The target is a YbaK/aminoacyl-tRNA synthetase-associated domain-containing protein from Propionibacteriaceae.

Target sequence: MHNPVFGQLDPLPAIEHPELLAPATFRAVQQYLPEALVAPIDPAVSDTEAMCARYDVPLGISANVVLITGKRSGEVRKVACQVLATHRVDVNHFVKQALDVRKCSFAPMDEAVEASAMAYGGITPVGLPEDWPVWVDGAVADCEWICLGAGVREAKLFMPGADLLTLPTAVRQDGLAHPVPTA

Starting minibinder sequence: MDRLEEAARKVLEQLEKDPDLQGIAEDYRKALEKYEKYKAEGDKKKQRNERSRILNMRRAVPPEMLPKWFLQ

The predicted pose of the binder on its target:
């Protein structure tokens, strides 16, 4: 009955719990992800590795978003990269080439946080402004379930990984991230 | 120096050696400087925000540059 990937958490229908989501995240759930689940967490362990250890959620299905920017001939290009906690974004080769920029930097997260009313420890692709393309690593999209930010420090979202592809700017990107060697 | 600062300084040393990662290195250095500033000022909210930024940035750092004990 209880899905083992939830560990010690007891997720609820996200669409019924706007108080557990950033406002923009809730609107995106209503529009694109009506079957998403949300679980309250202790905000002191909102960092993904700490949350997984505290609640026995598998690290291998926990995802984070990394905001990357760069320039090409004066044009600013940006992307939100959704990758598993067991992986690292291939900034040097994949992102630099696919975004077609001379060098990559981290995007000004303050602007994304302010526009979406998200917390720094809860940043999520769900509810980012539409001028942020969302690249979903193939390993994320292939998970039957993923755990990701809810836009706040106090909760986490759960959904099938492929459901992220319903977001209006989302694109699957095989090879966006690579596994971290375990030994 | 706390464990985040220690790990982040080691990561920064490795990033600064790679010419392809200079943009990433610059942003990482700025985040670490802000973290240390807010810690010294006792601004716990801003310190926490910069800690979250640094932890997020490690998602784009080659794993060989991370201290093994910082992979958590």
């Amino acid at each position: 009955m209880h899905n083992p990937v939830f560990g010690q958490l007891d997720p609820l229908p996200a669409i019924e719990h706007p108080e557990l989501l950033a406002p923009a995240t809730f609107r995106a759930v209503q529009q694109y992800l009506p079957e998403a689940l949300v679980a309250p967490i202790d905000p002191a362990v909102s960092d993904t590795e700490a949350m997984c250890a505290r609640y026995d959620v598998p690290l291998g299905i926990s995802a984070n978003v990394v905001l990357i920017t760069g320039k090409r001939s004066g044009e600013v290009r940006k992307v939100a990269c959704q990758v598993l906690a067991t992986h690292r974004v291939d900034v040097n080769h994949f992102v630099k080439q696919a975004l077609d920029v001379r060098k990559c930097s981290f995007a000004p997260m303050d602007e994304a946080v302010e526009a979406s009313a998200m917390a720094y420890g809860g940043i999520t692709p769900v509810g980012l402004p539409e001028d942020w393309p969302v690249w979903v690593d193939g390993a994320v999209a292939d998970c039957e379930w993923i755990c990701l930010g809810a836009g706040v420090r106090e909760a986490k979202l759960f959904m099938p990984g492929a459901d992220l592809l319903t977001l209006p700017t989302a694109v699957r990107q095989d090879g966006l991230a690579h596994p971290v060697p375990t030994a | 120096m706390d464990r985040l600062e220690e790990a982040a300084r080691k990561v920064l040393e490795q990033l600064e050696k790679d010419p392809d990662l200079q943009g990433i290195a610059e942003d990482y250095r700025k985040a670490l400087e802000k973290y240390e500033k807010y810690k010294a000022e006792g601004d716990k909210k801003k310190q926490r925000n910069e800690r979250s930024r640094i932890l997020n940035m490690r998602r784009a750092v080659p794993p060989e540059m991370l201290p093994k004990w910082f992979l958590q």

All structures and binding outcomes described here are computed predictions, not experimental measurements.

The first trial makes the change N49F in helix 3 of the binder. Per the model, it probably impairs recognition of the target relative to the parent sequence, meaning the best design so far. N49 rests against target Y120, and phenylalanine keeps that contact while also reaching target M109. Nearby, however, binder R48 and S52 lose hold of target R153, and binder R53 loses its salt bridge to target D110. The added packing apparently does not repay these losses, and N49 is retained.

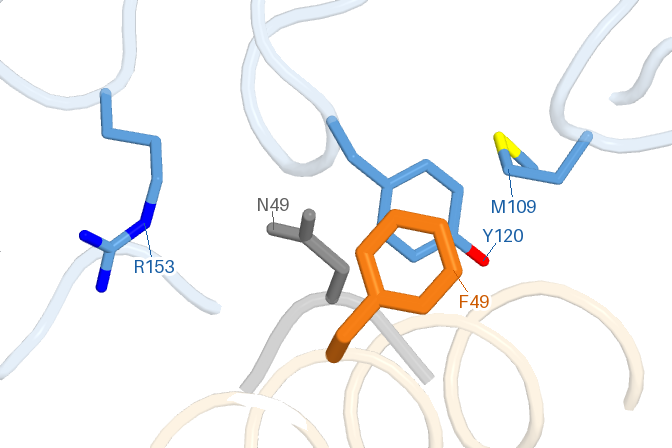
N49F with target M109, Y120 and R153, showing the old side chain in gray, the new one in orange and the target residues in blue. Here and below, any dashes link polar atoms that lie close in one sampled model; the text follows the consensus of the predictions, so the two can differ.

The second trial introduces R59I, also in helix 3. As a result, predicted affinity toward the target is lost. R59 forms a salt bridge with target E49, hydrogen bonds to target N64 and lies against target N64, V66 and A85. Isoleucine preserves some packing and the backbone hydrogen bond to target V89, but its side chain cannot make the polar interactions. This likely outweighs a new hydrogen bond between binder S52 and target D47, and arginine stays.

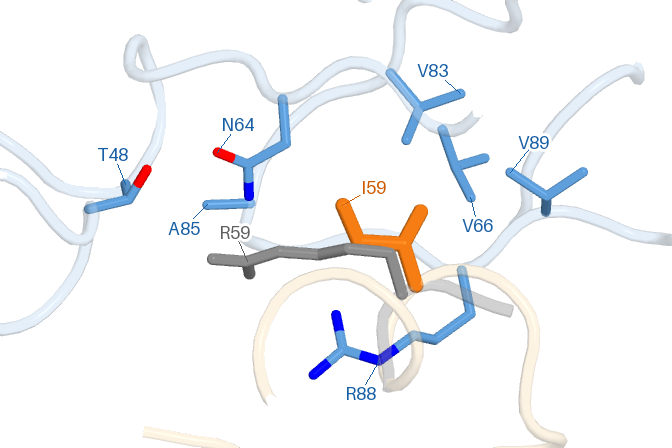
R59I among target N64, V66, A85, R88 and V89.

In the third trial, the L66F change seems to do nothing to predicted binding. Either side chain at this binder loop position only grazes target R88. Binder S52 and R53 give up some contacts in the region of target Y120 and R153, without evident cost. The parent sequence keeps leucine.

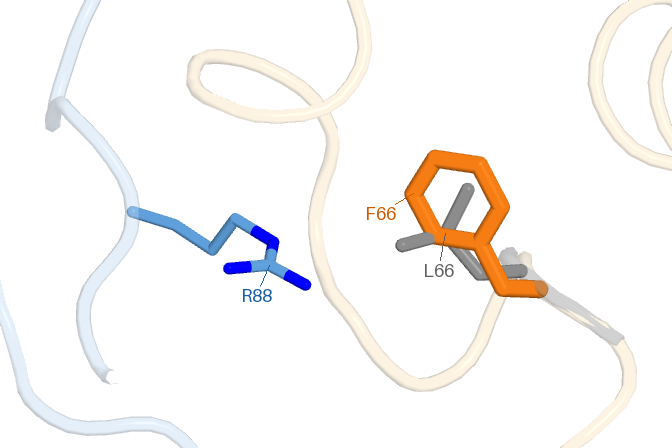
L66F beside target R88.

The fourth trial places D27S in helix 2. Per the model, this change probably enhances recognition of the target. Both aspartate and serine lie against target F106 and hydrogen bond to its backbone, so the contacts do not explain the gain. One possibility is that a small neutral hydroxyl is easier than a carboxylate to shield from water beside an aromatic ring. D27S enters the parent sequence.

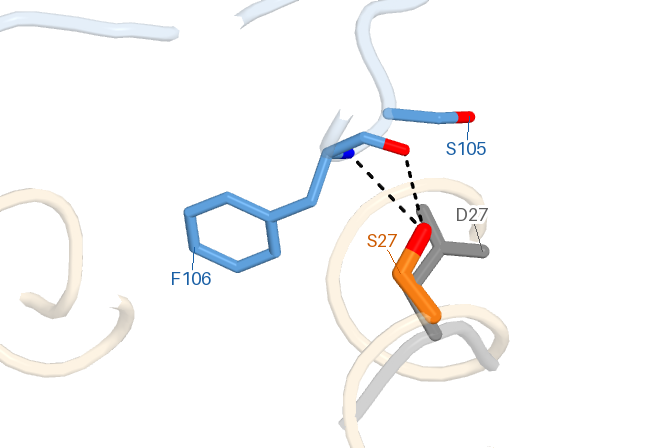
D27S beside target S105 and F106.

As a result of D20H, the change in the fifth trial, much of the predicted affinity is lost. D20 sits in a binder loop and has only marginal contact with target N92. The variant cannot be placed on the target with confidence, so no particular histidine contact can be blamed. The change is discarded.

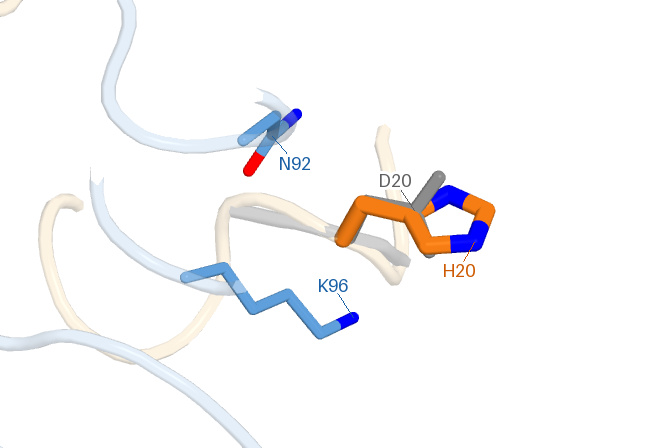
D20H near target N92 and K96, with the variant laid onto the earlier design's pose.

The sixth trial combines R48E and R51K in helix 3 with P63A in the following loop. Together, the changes seem to help predicted binding. R48 lay against target R153, bringing like charges together, whereas E48 is opposite in charge and only brushes it. Position 51 has no consistent target contact with either side chain, and A63 meets target V180 as proline did. Relief of repulsion is a plausible explanation, although no change is tested separately. All three are carried forward.

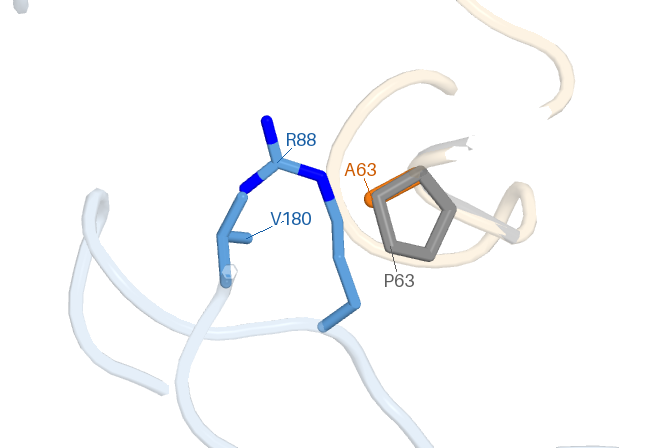
P63A with target R88 and V180.

The seventh trial combines D20Y, L55H and M57V. Per the model, these changes probably impair recognition severely. The binder shifts on the target, with Y20 lying against target R88, D90 and H178 and forming backbone hydrogen bonds to target V91 and N92. In helix 3, H55 leaves target D47, while V57 still meets target F106. Binder L21 loses target N92, and binder I24 and S27 lose their hydrogen bonds to the backbone of target C104 and F106. The new loop contacts may come at the expense of seating helix 2, and none of the changes is kept.

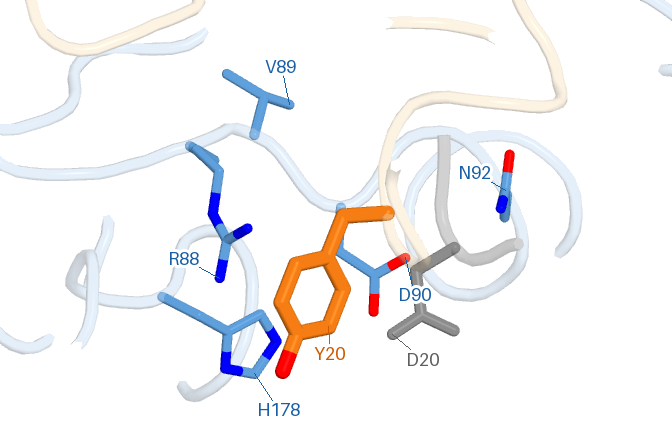
D20Y with target R88, D90, N92 and H178, with the old binder laid onto the new pose.

The eighth trial tests L55R, and predicted affinity is lost as a result. Like leucine, arginine lies against target D47, but it forms no salt bridge despite the complementary charge. The contacts offer no clear reason for the decline, and L55 remains.

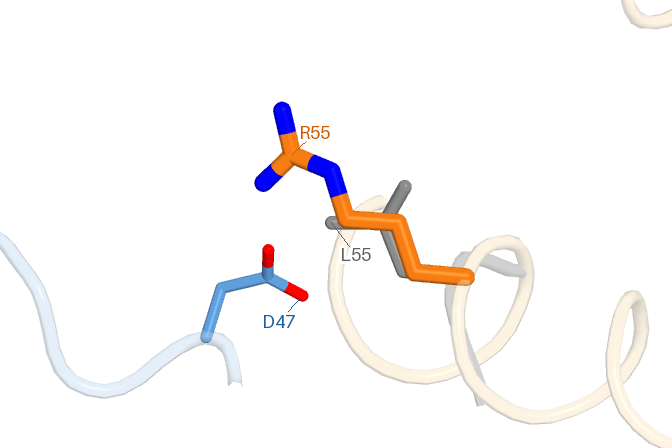
L55R beside target D47.

In the ninth trial, the G23E, N49D and R59K changes seem to hurt predicted binding greatly. In helix 2, E23 touches target K103 but lacks the backbone hydrogen bond that glycine made to target S105, and binder I24 and S27 again lose their bonds to the target backbone. D49 stays against target Y120 and gains a salt bridge to target R153. K59 keeps the salt bridge to target E49 but loses the hydrogen bond to target N64. This trial alone cannot apportion the damage, and the parent sequence stands.

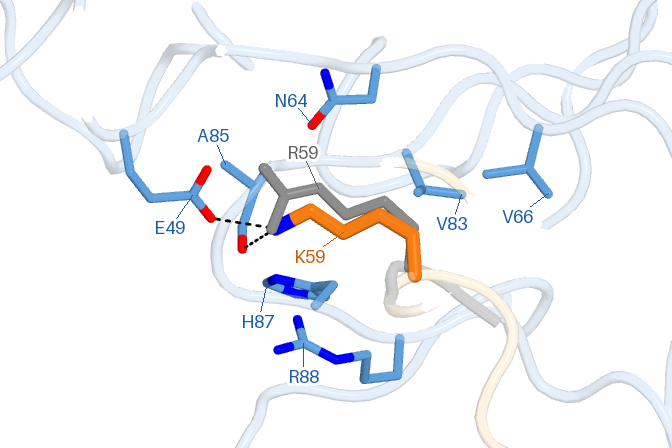
R59K in the combined variant, with target E49, N64, V66, V83 and A85.

The tenth trial makes R59K alone. Per the model, it probably impairs recognition severely, so this change suffices for a large loss. Lysine retains the salt bridge to target E49 and gains a hydrogen bond to the backbone of target A85. However, it no longer hydrogen bonds to target N64 or packs against target V83 and A85. Taken with R59I, this suggests that the site needs the reach and the flat, hydrogen bonding guanidinium group of arginine as well as its charge. R59 is retained.

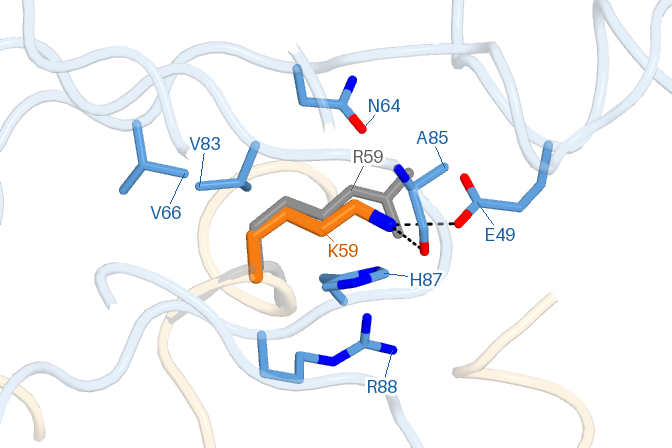
R59K alone, with target E49, N64, V66, V83 and A85.

The eleventh trial introduces A60L in helix 3, with the result that predicted affinity is lost. Alanine fits against target V89 and F106, and leucine additionally reaches target V66, I68 and V91. At the same time, binder I24 parts from target F106, and binder R53 from target M109. The larger side chain may crowd a hydrophobic patch that alanine already fills adequately, and it is not adopted.

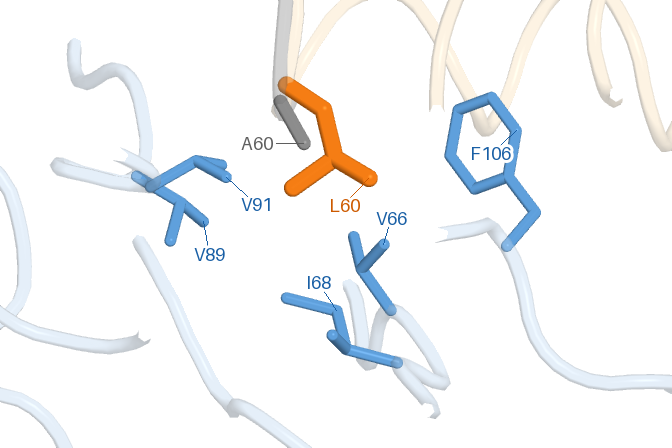
A60L among target V66, I68, V89, V91 and F106.

In the twelfth trial, the N49S change seems to make no difference to predicted binding. Serine rests on target Y120 just as asparagine does. Considered alongside N49F, this suggests that the position accommodates a small polar residue more readily than a bulky ring. The parent sequence keeps N49.

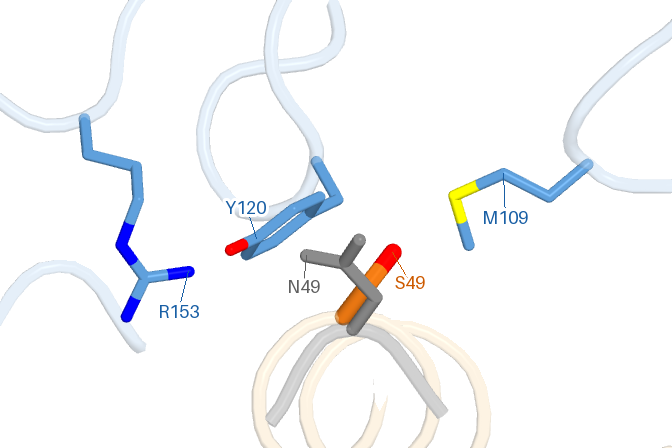
N49S with target M109, Y120 and R153.

The thirteenth trial tests M57L. Per the model, it probably impairs recognition by a wide margin. Both residues contact target F106, but with leucine present, binder I24 loses its packing and its backbone hydrogen bond with target C104. Flexible, unbranched methionine may let helix 2 settle against the target more easily than a branched side chain does. M57 stays.

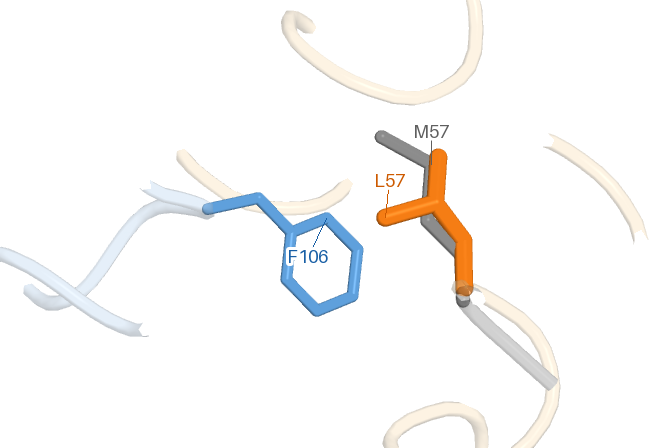
M57L beside target F106.

The fourteenth trial places R58W in helix 3. As a result, considerable predicted affinity is gained. Tryptophan gives up the salt bridges that arginine made to target D47 and E49, while keeping the backbone hydrogen bond to target R88. Elsewhere, binder Y28 now meets target F106 and binder K34 forms a salt bridge with target D110, although binder E48 approaches the like charge of target D47. Since the tryptophan adds no contact of its own, the benefit may be indirect, perhaps through better seating of helix 2. R58W joins the parent sequence.

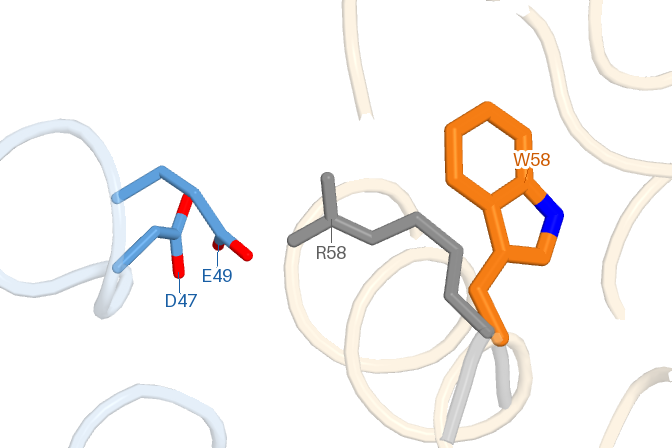
R58W with target D47 and E49.

In the fifteenth trial, the Y28H change in helix 2 seems to hurt predicted binding. Tyrosine lies against target F106, whereas the smaller, more polar histidine makes no lasting target contact. Binder G23 also loses its hydrogen bond to target S105, and binder R53 its packing with target Y120, though binder N49 gains a hydrogen bond to target R153. The aromatic contact appears to be useful, and Y28 is kept.

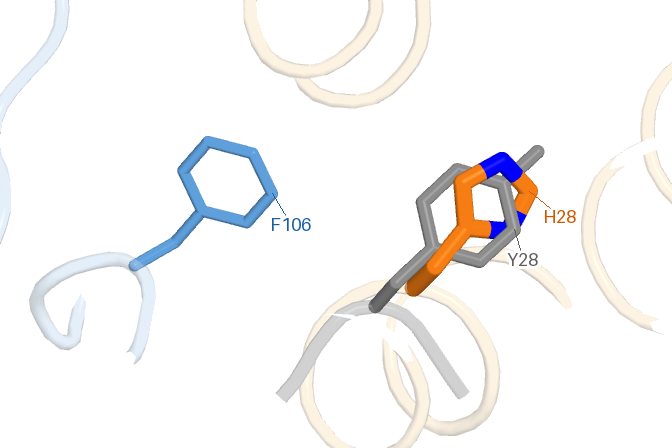
Y28H near target F106.

The sixteenth trial combines G23L, R59D and A63Y. Per the model, they probably impair recognition severely. L23 loses the backbone hydrogen bond to target S105 and only skims target C104, while Y63 leaves target V180. D59 still touches target N64 and V66, but has neither the salt bridge nor the hydrogen bonds of arginine, and its charge is presumably ill suited to the vicinity of target E49. Binder I24, S27 and Y28 also lose contacts at target C104 and F106. The individual effects cannot be separated, and all three changes are dropped.

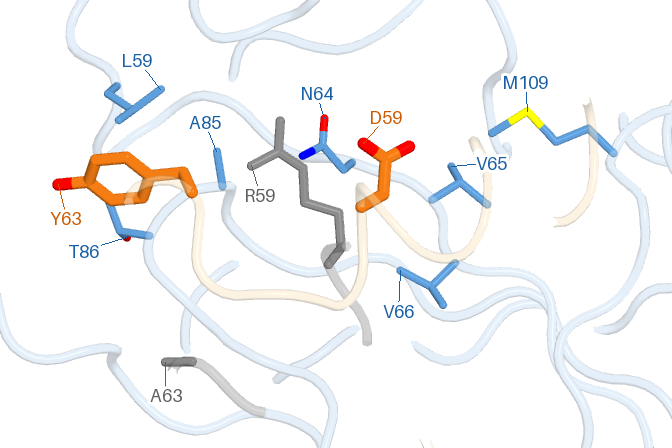
R59D and A63Y with target residues including N64, V65, V66 and A85.

The seventeenth trial combines I24A in helix 2 with R53H and M57L in helix 3. As a result, predicted affinity is lost. A24 keeps the backbone hydrogen bond to target C104 and the contact with target F106, but no longer packs against target V91, C104 or S105. H53 touches target M109 as well as Y120, and L57 still meets target F106. Binder G23 and Y28 lose their contacts with target S105 and F106. Thinner packing along helix 2 may contribute, but M57L was already unfavorable alone in an earlier parent sequence. These changes are not retained.

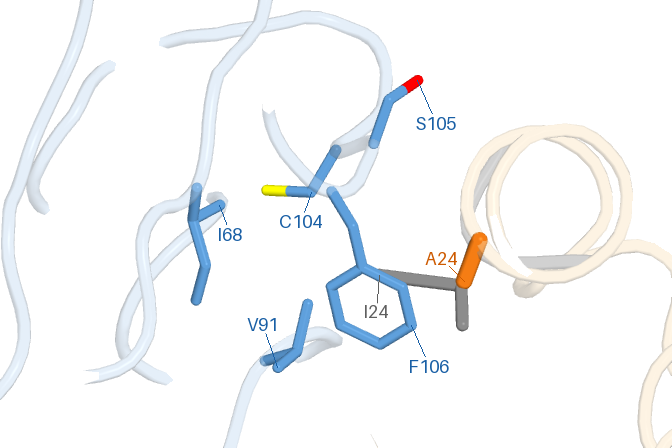
I24A with target I68, V91, C104, S105 and F106.

The best design of the series is therefore that of the fourteenth trial, which carries D27S, R48E, R51K, R58W and P63A and is predicted to bind far better than the starting design.

Final sequence: MDRLEEAARKVLEQLEKDPDLQGIAESYRKALEKYEKYKAEGDKKKQENEKSRILNMWRAVPAEMLPKWFLQ

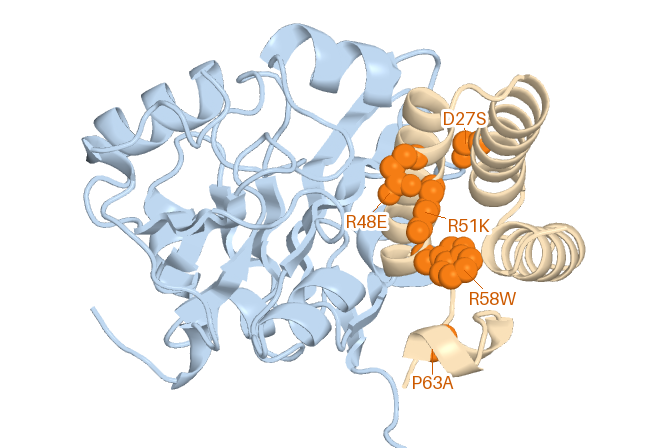
The whole final complex, with the target in pale blue, the binder in pale orange and the side chains that differ from the start as orange spheres.

The predictions favor a binder that anchors helix 3 through arginine at position 59, engaging target E49, N64 and the surrounding nonpolar residues, while holding helix 2 against the target loop from C104 to F106. Around that loop, the preferred binder residues are a small neutral serine at 27, tyrosine at 28, flexible methionine at 57 and compact alanine at 60. Binder G23 and I24 supply backbone hydrogen bonds there, although they are varied only alongside other changes. Tryptophan is strongly favored over arginine at binder position 58, and leucine is preferred to arginine at 55. A small polar residue suits position 49, and glutamate at 48, which pairs with target R153 in the final complex, is supported as part of a combination.

The predictions argue against replacing binder R59, even with lysine, against bulk at 49 or 60, against branching at 57, and against exchanging D20 for an aromatic residue despite its slight contact. More generally, they favor preserving the hydrogen bonds and packing of helix 2 over adding contacts that disturb them.